A nanobody against a DUF2383 domain-containing protein from Desulfobacter

The target, a DUF2383 domain-containing protein or one domain of it: MDKKRTLKTLDQLIQLETKAVRTYDQALETVTDSVIRAQLEDLKARHADHAEQLSSEVLKMANEMIAKHWDAITSAALREPLPDCGPKIRIVANG

The starting nanobody: EVQLQASGGGLVQAGGSLRLSCAASGRTLSNYDWAWFRQAPGKEREFVTAIEVIGDSTSYTDSVKGRFTISRDNAKNTVYLEMNSLKPEDTAVYYCATRLPLPFVPVSNDDTYLYWGQGTQVTVSS

Co-folded model of the target and the binder:
Amino acid sequence: MDKKRTLKTLDQLIQLETKAVRTYDQALETVTDSVIRAQLEDLKARHADHAEQLSSEVLKMANEMIAKHWDAITSAALREPLPDCGPKIRIVANG
Amino acid sequence: EVQLQASGGGLVQAGGSLRLSCAASGRTLSNYDWAWFRQAPGKEREFVTAIEVIGDSTSYTDSVKGRFTISRDNAKNTVYLEMNSLKPEDTAVYYCATRLPLPFVPVSNDDTYLYWGQGTQVTVSS
Repeated sequence: MDKKRTLKTLDQLIQLETKAVRTYDQALETVTDSVIRAQLEDLKARHADHAEQLSSEVLKMANEMIAKHWDAITSAALREPLPDCGPKIRIVANG
Repeated sequence: EVQLQASGGGLVQAGGSLRLSCAASGRTLSNYDWAWFRQAPGKEREFVTAIEVIGDSTSYTDSVKGRFTISRDNAKNTVYLEMNSLKPEDTAVYYCATRLPLPFVPVSNDDTYLYWGQGTQVTVSS
């Protein structure tokens, strides 16, 4: 339960960082001042780097959960079916 | 600074084949999920296929299953889409995109993709 909650929180944080990157991209479409543009690019890069740091924790926890046999109930309860694709959670130990 | 360059599109007759490539520069994306989306004129962008890091799994939208194959080459920082048995309904601009793995968010959710290619046009004539 605690590891599942932590992974879900990390997913939410990565999504927030991703939205931040996109927001800076939108701002860069209209801002022309070279100093401000440089600052926006730097902030964008920092959010992308934060997302990667959070992702390294997701991958670490996914590997630990696969090693400890993540149950199918957790996998089914947490996945949203893709419109035309099956559940995405592959960190449940199937092997 | 991260750039995705999609290529390989073109005009092909129904029943034909194309192979799309998407090469990344500026950052190694070996720990990223890769996806292809497409957008036909007057329609919303739709998910086509993805290849995920976690579980090394692939997903396909129903209309392309059995006809399309996604693959990646991490050494070349590149993803591919092999398209066979093409239909006029496959006509669209095809976009490659990458995201960090999200175990609880479907790969079809385009809001989660950090980097996007400019797209490559695929036109299938009847």

Residues are numbered sequentially along each chain, not by an antibody scheme. Nothing here has been assayed: the structures and all effects on binding are a model's predictions.

The site is helical. Target L7, I14, V21, V58, L59 and A62 offer nonpolar surface, bordered by polar residues such as K8, D11, Q15, R22, D49 and E52. The nanobody's CDR3 lays L100 through F104 across this surface, while its D111 and L114 meet target R22 and V21. From CDR1, R27 pairs with target D49 and E52, and from CDR2, I54 rests on target L59 and A62. Each variant is compared with the parent sequence, the best design up to that point. All changes are in the nanobody.

Variant 1. P103Y, in CDR3, has a positive predicted effect. The proline lies against target V58. In a shifted pose, the tyrosine reaches target L7 and A62 and makes a backbone hydrogen bond to target D11. Proline has no backbone NH to donate, so replacing it may help both by freeing that group and by supplying a longer side chain. This variant becomes the parent sequence.

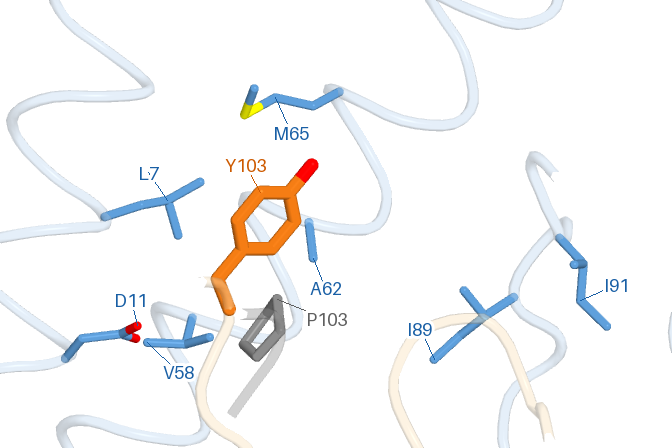
P103Y with target L7, D11, V58, A62 and M65, showing the old side chain in gray, the new one in orange and target residues in blue. Here and below, any dashes link polar atoms that lie close in one sampled model; the text counts only contacts that most of the models share.

Variant 2. For L102F+D111E, both in CDR3, the predicted effect is neutral. Phenylalanine covers the same target residues as leucine: D11, I14 and Q15. Nanobody D111 only grazes target T18 in the parent's pose, whereas E111 makes a backbone hydrogen bond to target R22. Both changes preserve the character of the side chain, and the parent sequence stays.

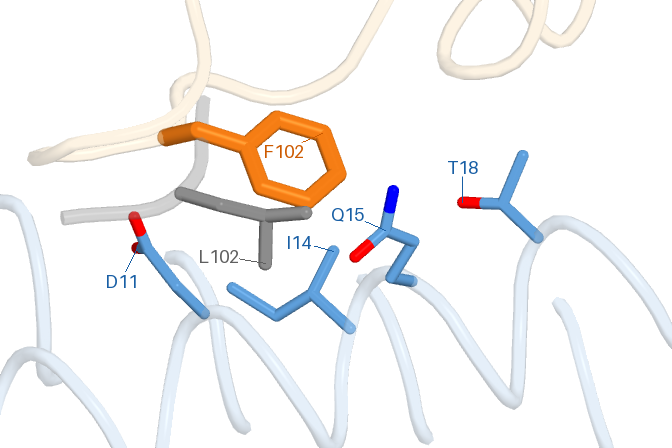
L102F with target D11, I14, Q15 and T18.

Variant 3. D111E alone is also neutral in its predicted effect. The backbone hydrogen bond to target R22 appears again as the pose moves. Lengthening this acidic side chain seems to matter little, and the change is not kept.

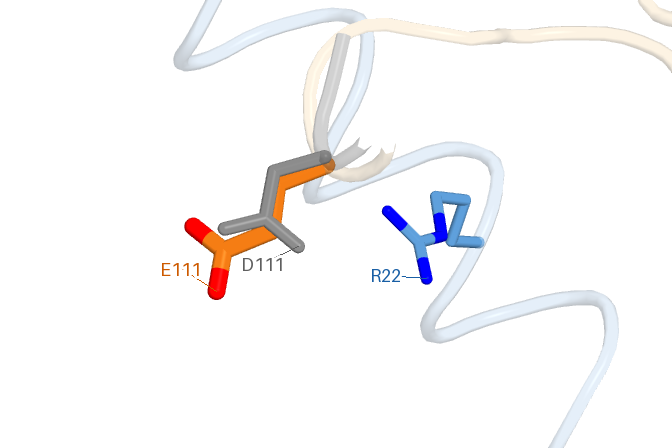
D111E beside target R22.

Variant 4. R27N+F104Q has a strongly negative predicted effect. In the parent, CDR1's R27 forms salt bridges with target D49 and E52, and CDR3's F104 lies on target K4, L7 and K8. Asparagine removes the positive charge, and glutamine replaces a nonpolar ring with an amide. The variant cannot be placed reliably on the target, so its contacts are unknown. Either loss could be responsible, and both changes are dropped.

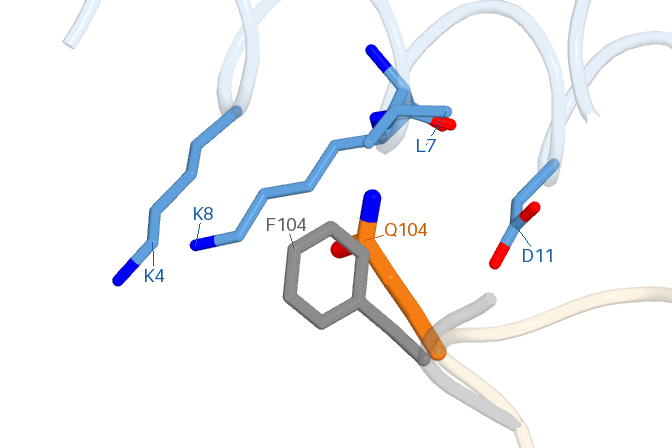
F104Q overlaid on the parent's pose, with target K4, L7, K8 and D11.

Variant 5. The predicted effect of G55V+L102R is neutral. In CDR2, valine meets target R90 and I91, a region the glycine hardly reaches. In CDR3, arginine keeps leucine's contact with target D11 and I14 and adds hydrogen bonds to target Q15 and T18. A long aliphatic stem with a polar tip plausibly suits this mixed patch, but the pair does not displace the parent sequence.

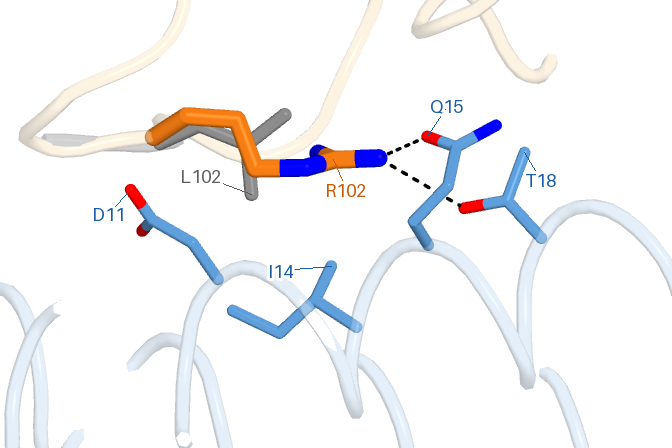
L102R with target D11, I14, Q15 and T18.

Variant 6. With P106D, in CDR3, the predicted effect is again neutral. Neither residue makes lasting contact with the target, which probably explains why a new charge is tolerated. The close approach of two like charges, nanobody E1 and target E41, disappears without evident benefit. The proline stays.

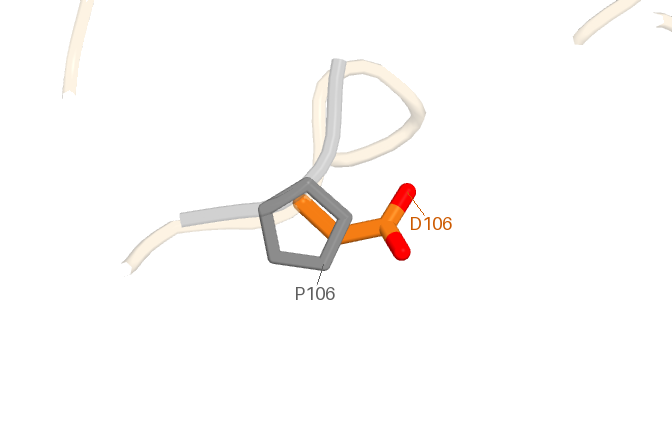
P106D, with no target residue close enough to be drawn.

Variant 7. P101F+Y103W gives a neutral predicted effect. Nanobody P101 contacts target L59, and phenylalanine extends this to target V58 and R79, with a backbone hydrogen bond to target S55. W103 retains the tyrosine's contacts with target L7, A62 and D11 and also reaches target I66, L78 and R79. Nanobody I54, however, leaves target A62. The larger rings fit, but their broader coverage brings no net gain and they are not adopted.

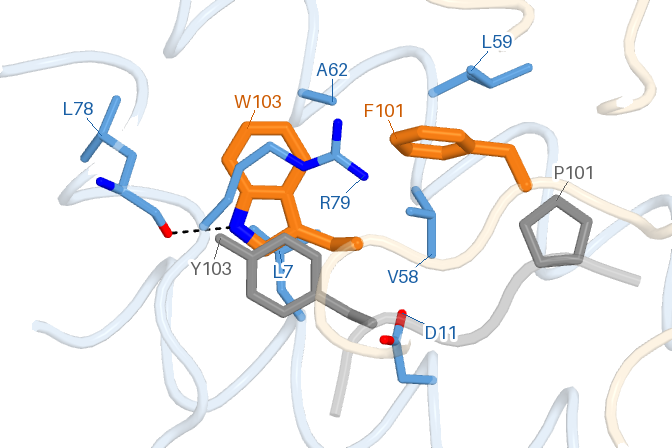
P101F+Y103W with target L7, D11, V58, L59, A62, L78 and R79.

Variant 8. For F104G, the predicted effect is strongly negative. Glycine keeps the backbone hydrogen bond to target D11 but gives up the ring's packing against target K4, L7 and K8. The hydrogen bond alone appears insufficient. The ring probably matters because it covers the leucine and the aliphatic stems of the lysines, although glycine may also loosen the loop. The parent sequence keeps F104.

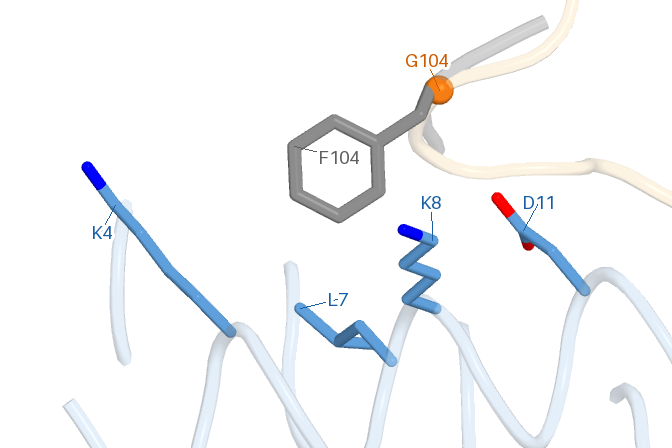
F104G with target K4, L7, K8 and D11.

Variant 9. Y113L, late in CDR3, is neutral in its predicted effect. Tyrosine and leucine alike only brush target T18 and R22. Neither the aromatic ring nor its hydroxyl seems necessary when another sizeable hydrophobic residue takes their place. The parent sequence is unchanged.

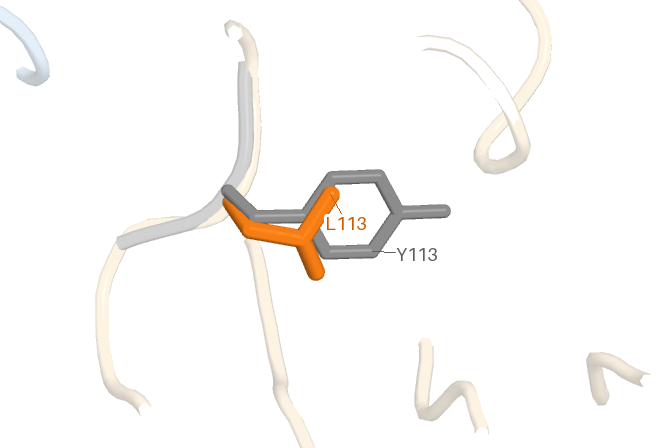
Y113L, with no target residue near enough to be drawn.

Variant 10. P101G+Y103L has a large negative predicted effect. Glycine loses the proline's contact with target L59 and only skims target I14, S55 and V58. L103 still meets target L7 and A62, adds target V58 and keeps the backbone hydrogen bond to target D11, while nanobody I54 slips off target A62. Lost packing and added flexibility at 101 are a plausible cause, though this pair alone cannot establish it. The variant is set aside.

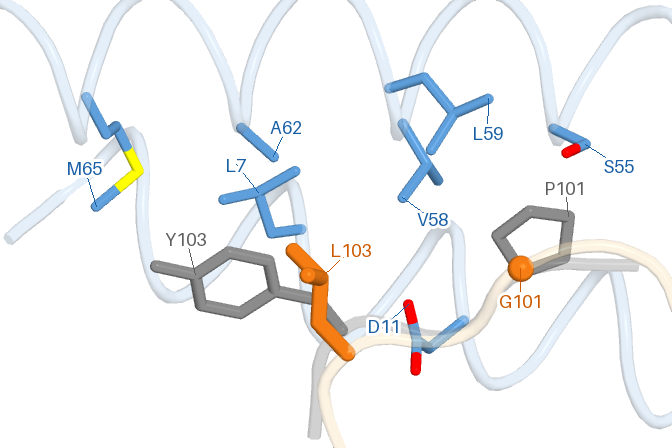
P101G+Y103L with target L7, D11, S55, V58, L59 and A62.

Variant 11. G55W+F104W yields a neutral predicted effect. W55 finds target I66, where glycine offers no side chain, but its neighbor I54 loses target L59. W104 preserves the phenylalanine's contacts with target K4, L7, K8 and D11 and adds a hydrogen bond to the backbone of target K4. The patch appears to accept a larger aromatic ring, yet the pair is no advance and is not kept.

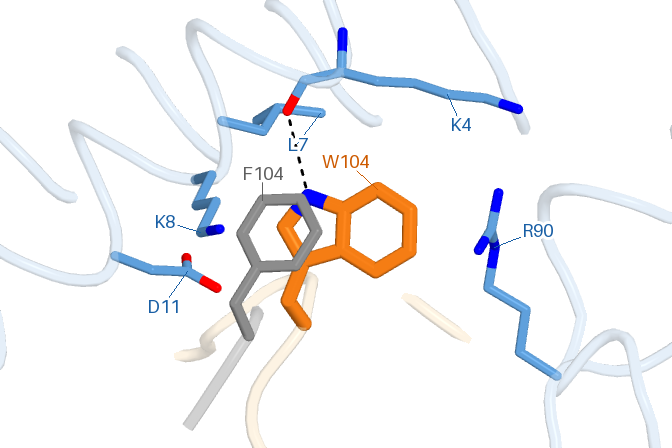
F104W with target K4, L7, K8, D11 and R90.

Variant 12. The predicted effect of Y103L on its own is neutral. Leucine keeps target L7 and the backbone hydrogen bond to target D11, exchanging target A62 for V58 and P87. Position 103 therefore seems not to require a ring. The result also points to P101G, alone or in combination with the leucine, as the source of the loss in variant 10. Y103 remains.

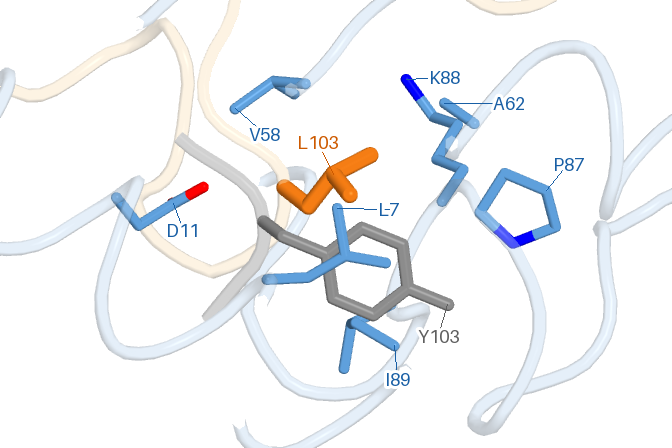
Y103L with target L7, D11, V58, A62 and P87.

Variant 13. For L100W+F104Y, both in CDR3, the predicted effect is positive. The parent's L100 lies on target A51, E52 and S55. Tryptophan keeps these, extends to target I14, T18 and A48, and hydrogen bonds to target E52. Y104 holds the phenylalanine's contacts and adds target P81. The broad indole may suit the room left by the target's small alanines, but neither change is tried alone, so the gain belongs to the pair. Both enter the parent sequence.

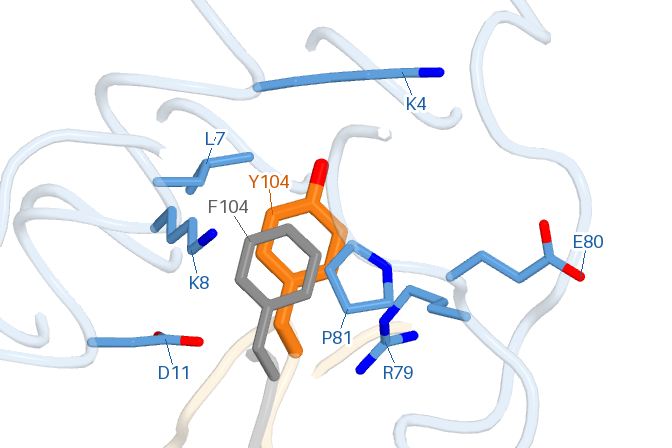
F104Y with target K4, L7, K8, D11, R79, E80 and P81.

Variant 14. Y103F has a neutral predicted effect. Phenylalanine retains the packing on target L7, A62 and R79 and the backbone hydrogen bonds to target D11 and R79, and it also touches target L78. The hydroxyl appears dispensable, as expected if this position works through its backbone and nonpolar bulk. The parent sequence keeps tyrosine.

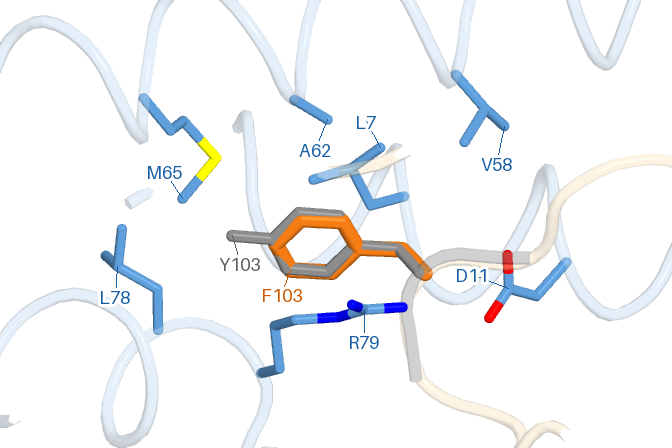
Y103F with target L7, D11, V58, A62, L78 and R79.

Variant 15. With L114A, near the end of CDR3, the predicted effect is positive. Leucine rests on target T18 and V21, whereas alanine makes only glancing contact with them and with target R22 and D25. As the pose shifts, nanobody R27 gains a salt bridge to target D49, while the nanobody's own E52 loses its links to target A76 and R79. These contacts do not clearly explain the gain. One possibility is that alanine makes room for nanobody W100, which now lies on target T18 and V21. This variant becomes the parent sequence.

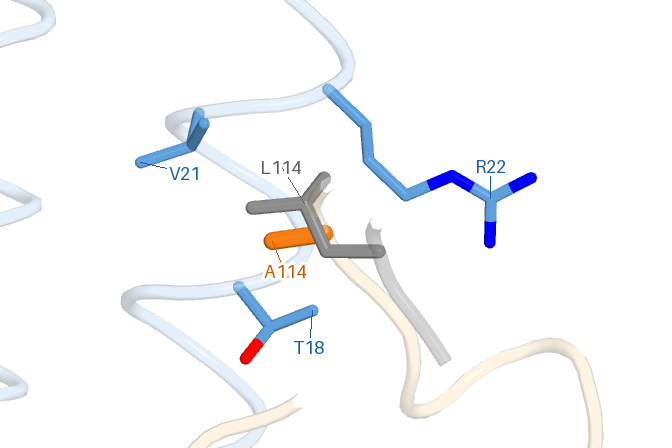
L114A with target T18, V21 and R22.

Variant 16. Y113G carries a strongly negative predicted effect. The tyrosine has only marginal contact with target T18 and R22, yet the glycine variant has no dependable bound pose. Direct contacts cannot account for this. Since leucine is tolerated in an earlier parent, a bulky residue here probably supports the shape of CDR3. Y113 is retained.

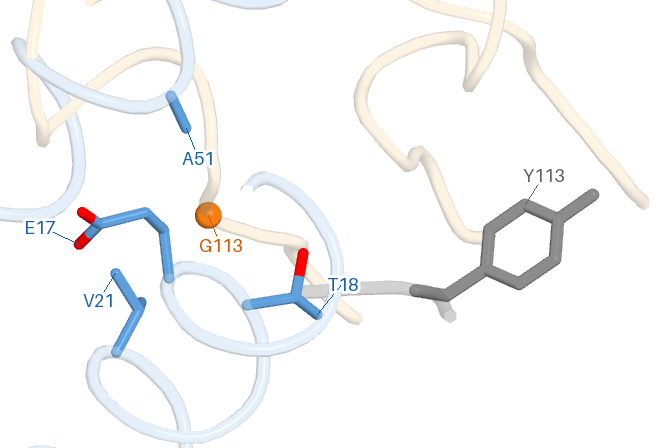
Y113G overlaid on the parent's pose, with target E17, T18, V21 and A51.

Variant 17. The predicted effect of D111W is neutral. In the current parent, the aspartate makes a salt bridge and a backbone hydrogen bond to target R22. Tryptophan gives up both and only grazes target Q15, T18 and R22. The ion pair seems to contribute little, perhaps because water competes for it at the edge of the site. The parent sequence stands.

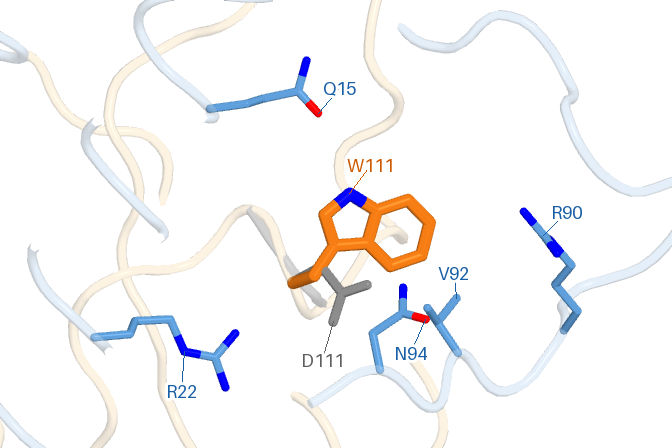
D111W with the parent overlaid on the variant's pose, showing target Q15, R22, R90, V92 and N94.

Variant 18. W100I+A114E has a large negative predicted effect. W100 spans target T18, V21, A48, A51 and S55 and hydrogen bonds to target E52. Isoleucine is smaller and has no side-chain donor. Glutamate brings bulk and negative charge to a position where alanine sits lightly beside target V21, R22 and D25. No reliable pose emerges, so the two changes cannot be judged separately, and neither is kept.

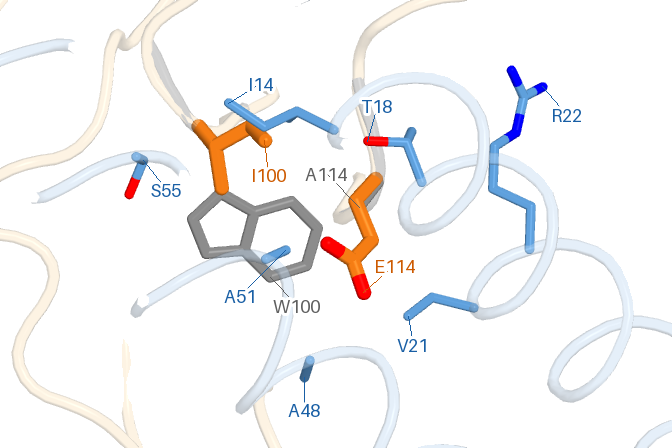
W100I+A114E overlaid on the parent's pose, with target I14, T18, V21, R22, A48, A51 and S55.

The best design is variant 15, which carries L100W+P103Y+F104Y+L114A. Its predicted effect relative to the starting nanobody is strongly positive, and its interface is modelled with confidence.

Final sequence: EVQLQASGGGLVQAGGSLRLSCAASGRTLSNYDWAWFRQAPGKEREFVTAIEVIGDSTSYTDSVKGRFTISRDNAKNTVYLEMNSLKPEDTAVYYCATRWPLYYVPVSNDDTYAYWGQGTQVTVSS

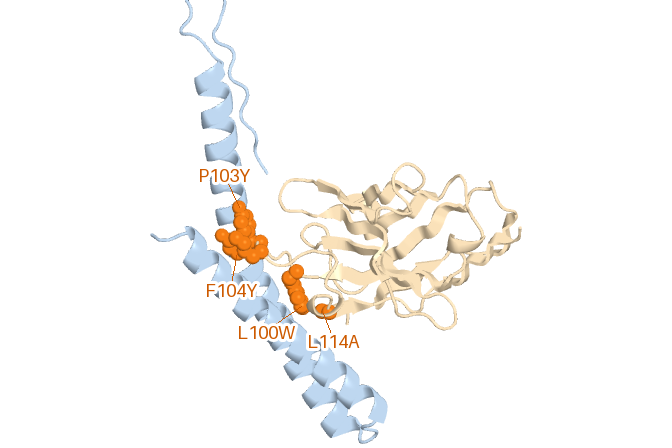
The final complex, with the target in pale blue, the nanobody in pale orange and the side chains that differ from the start as orange spheres.

The predictions favor an interface carried by nanobody positions 100 to 104. They favor tryptophan at 100, across target T18, V21, A48 and A51, although its benefit is seen only together with F104Y. Position 101 suits proline or phenylalanine against target L59, and 102 accepts leucine, phenylalanine or arginine over target I14. At 103 they favor a sizeable hydrophobic residue over proline, reaching target L7, and at 104 an aromatic ring against target L7 and K8. Both of these positions hydrogen bond to target D11 through their backbones.

Around this core, the predictions favor a bulky residue at nanobody 113 and alanine over leucine at 114. R27 is worth preserving opposite target D49 and E52, though it is never changed alone, while nanobody positions 55, 106 and 111 appear permissive. The changes to avoid are glycine at 104 or 113, probably glycine at 101, and the pairs R27N+F104Q and W100I+A114E.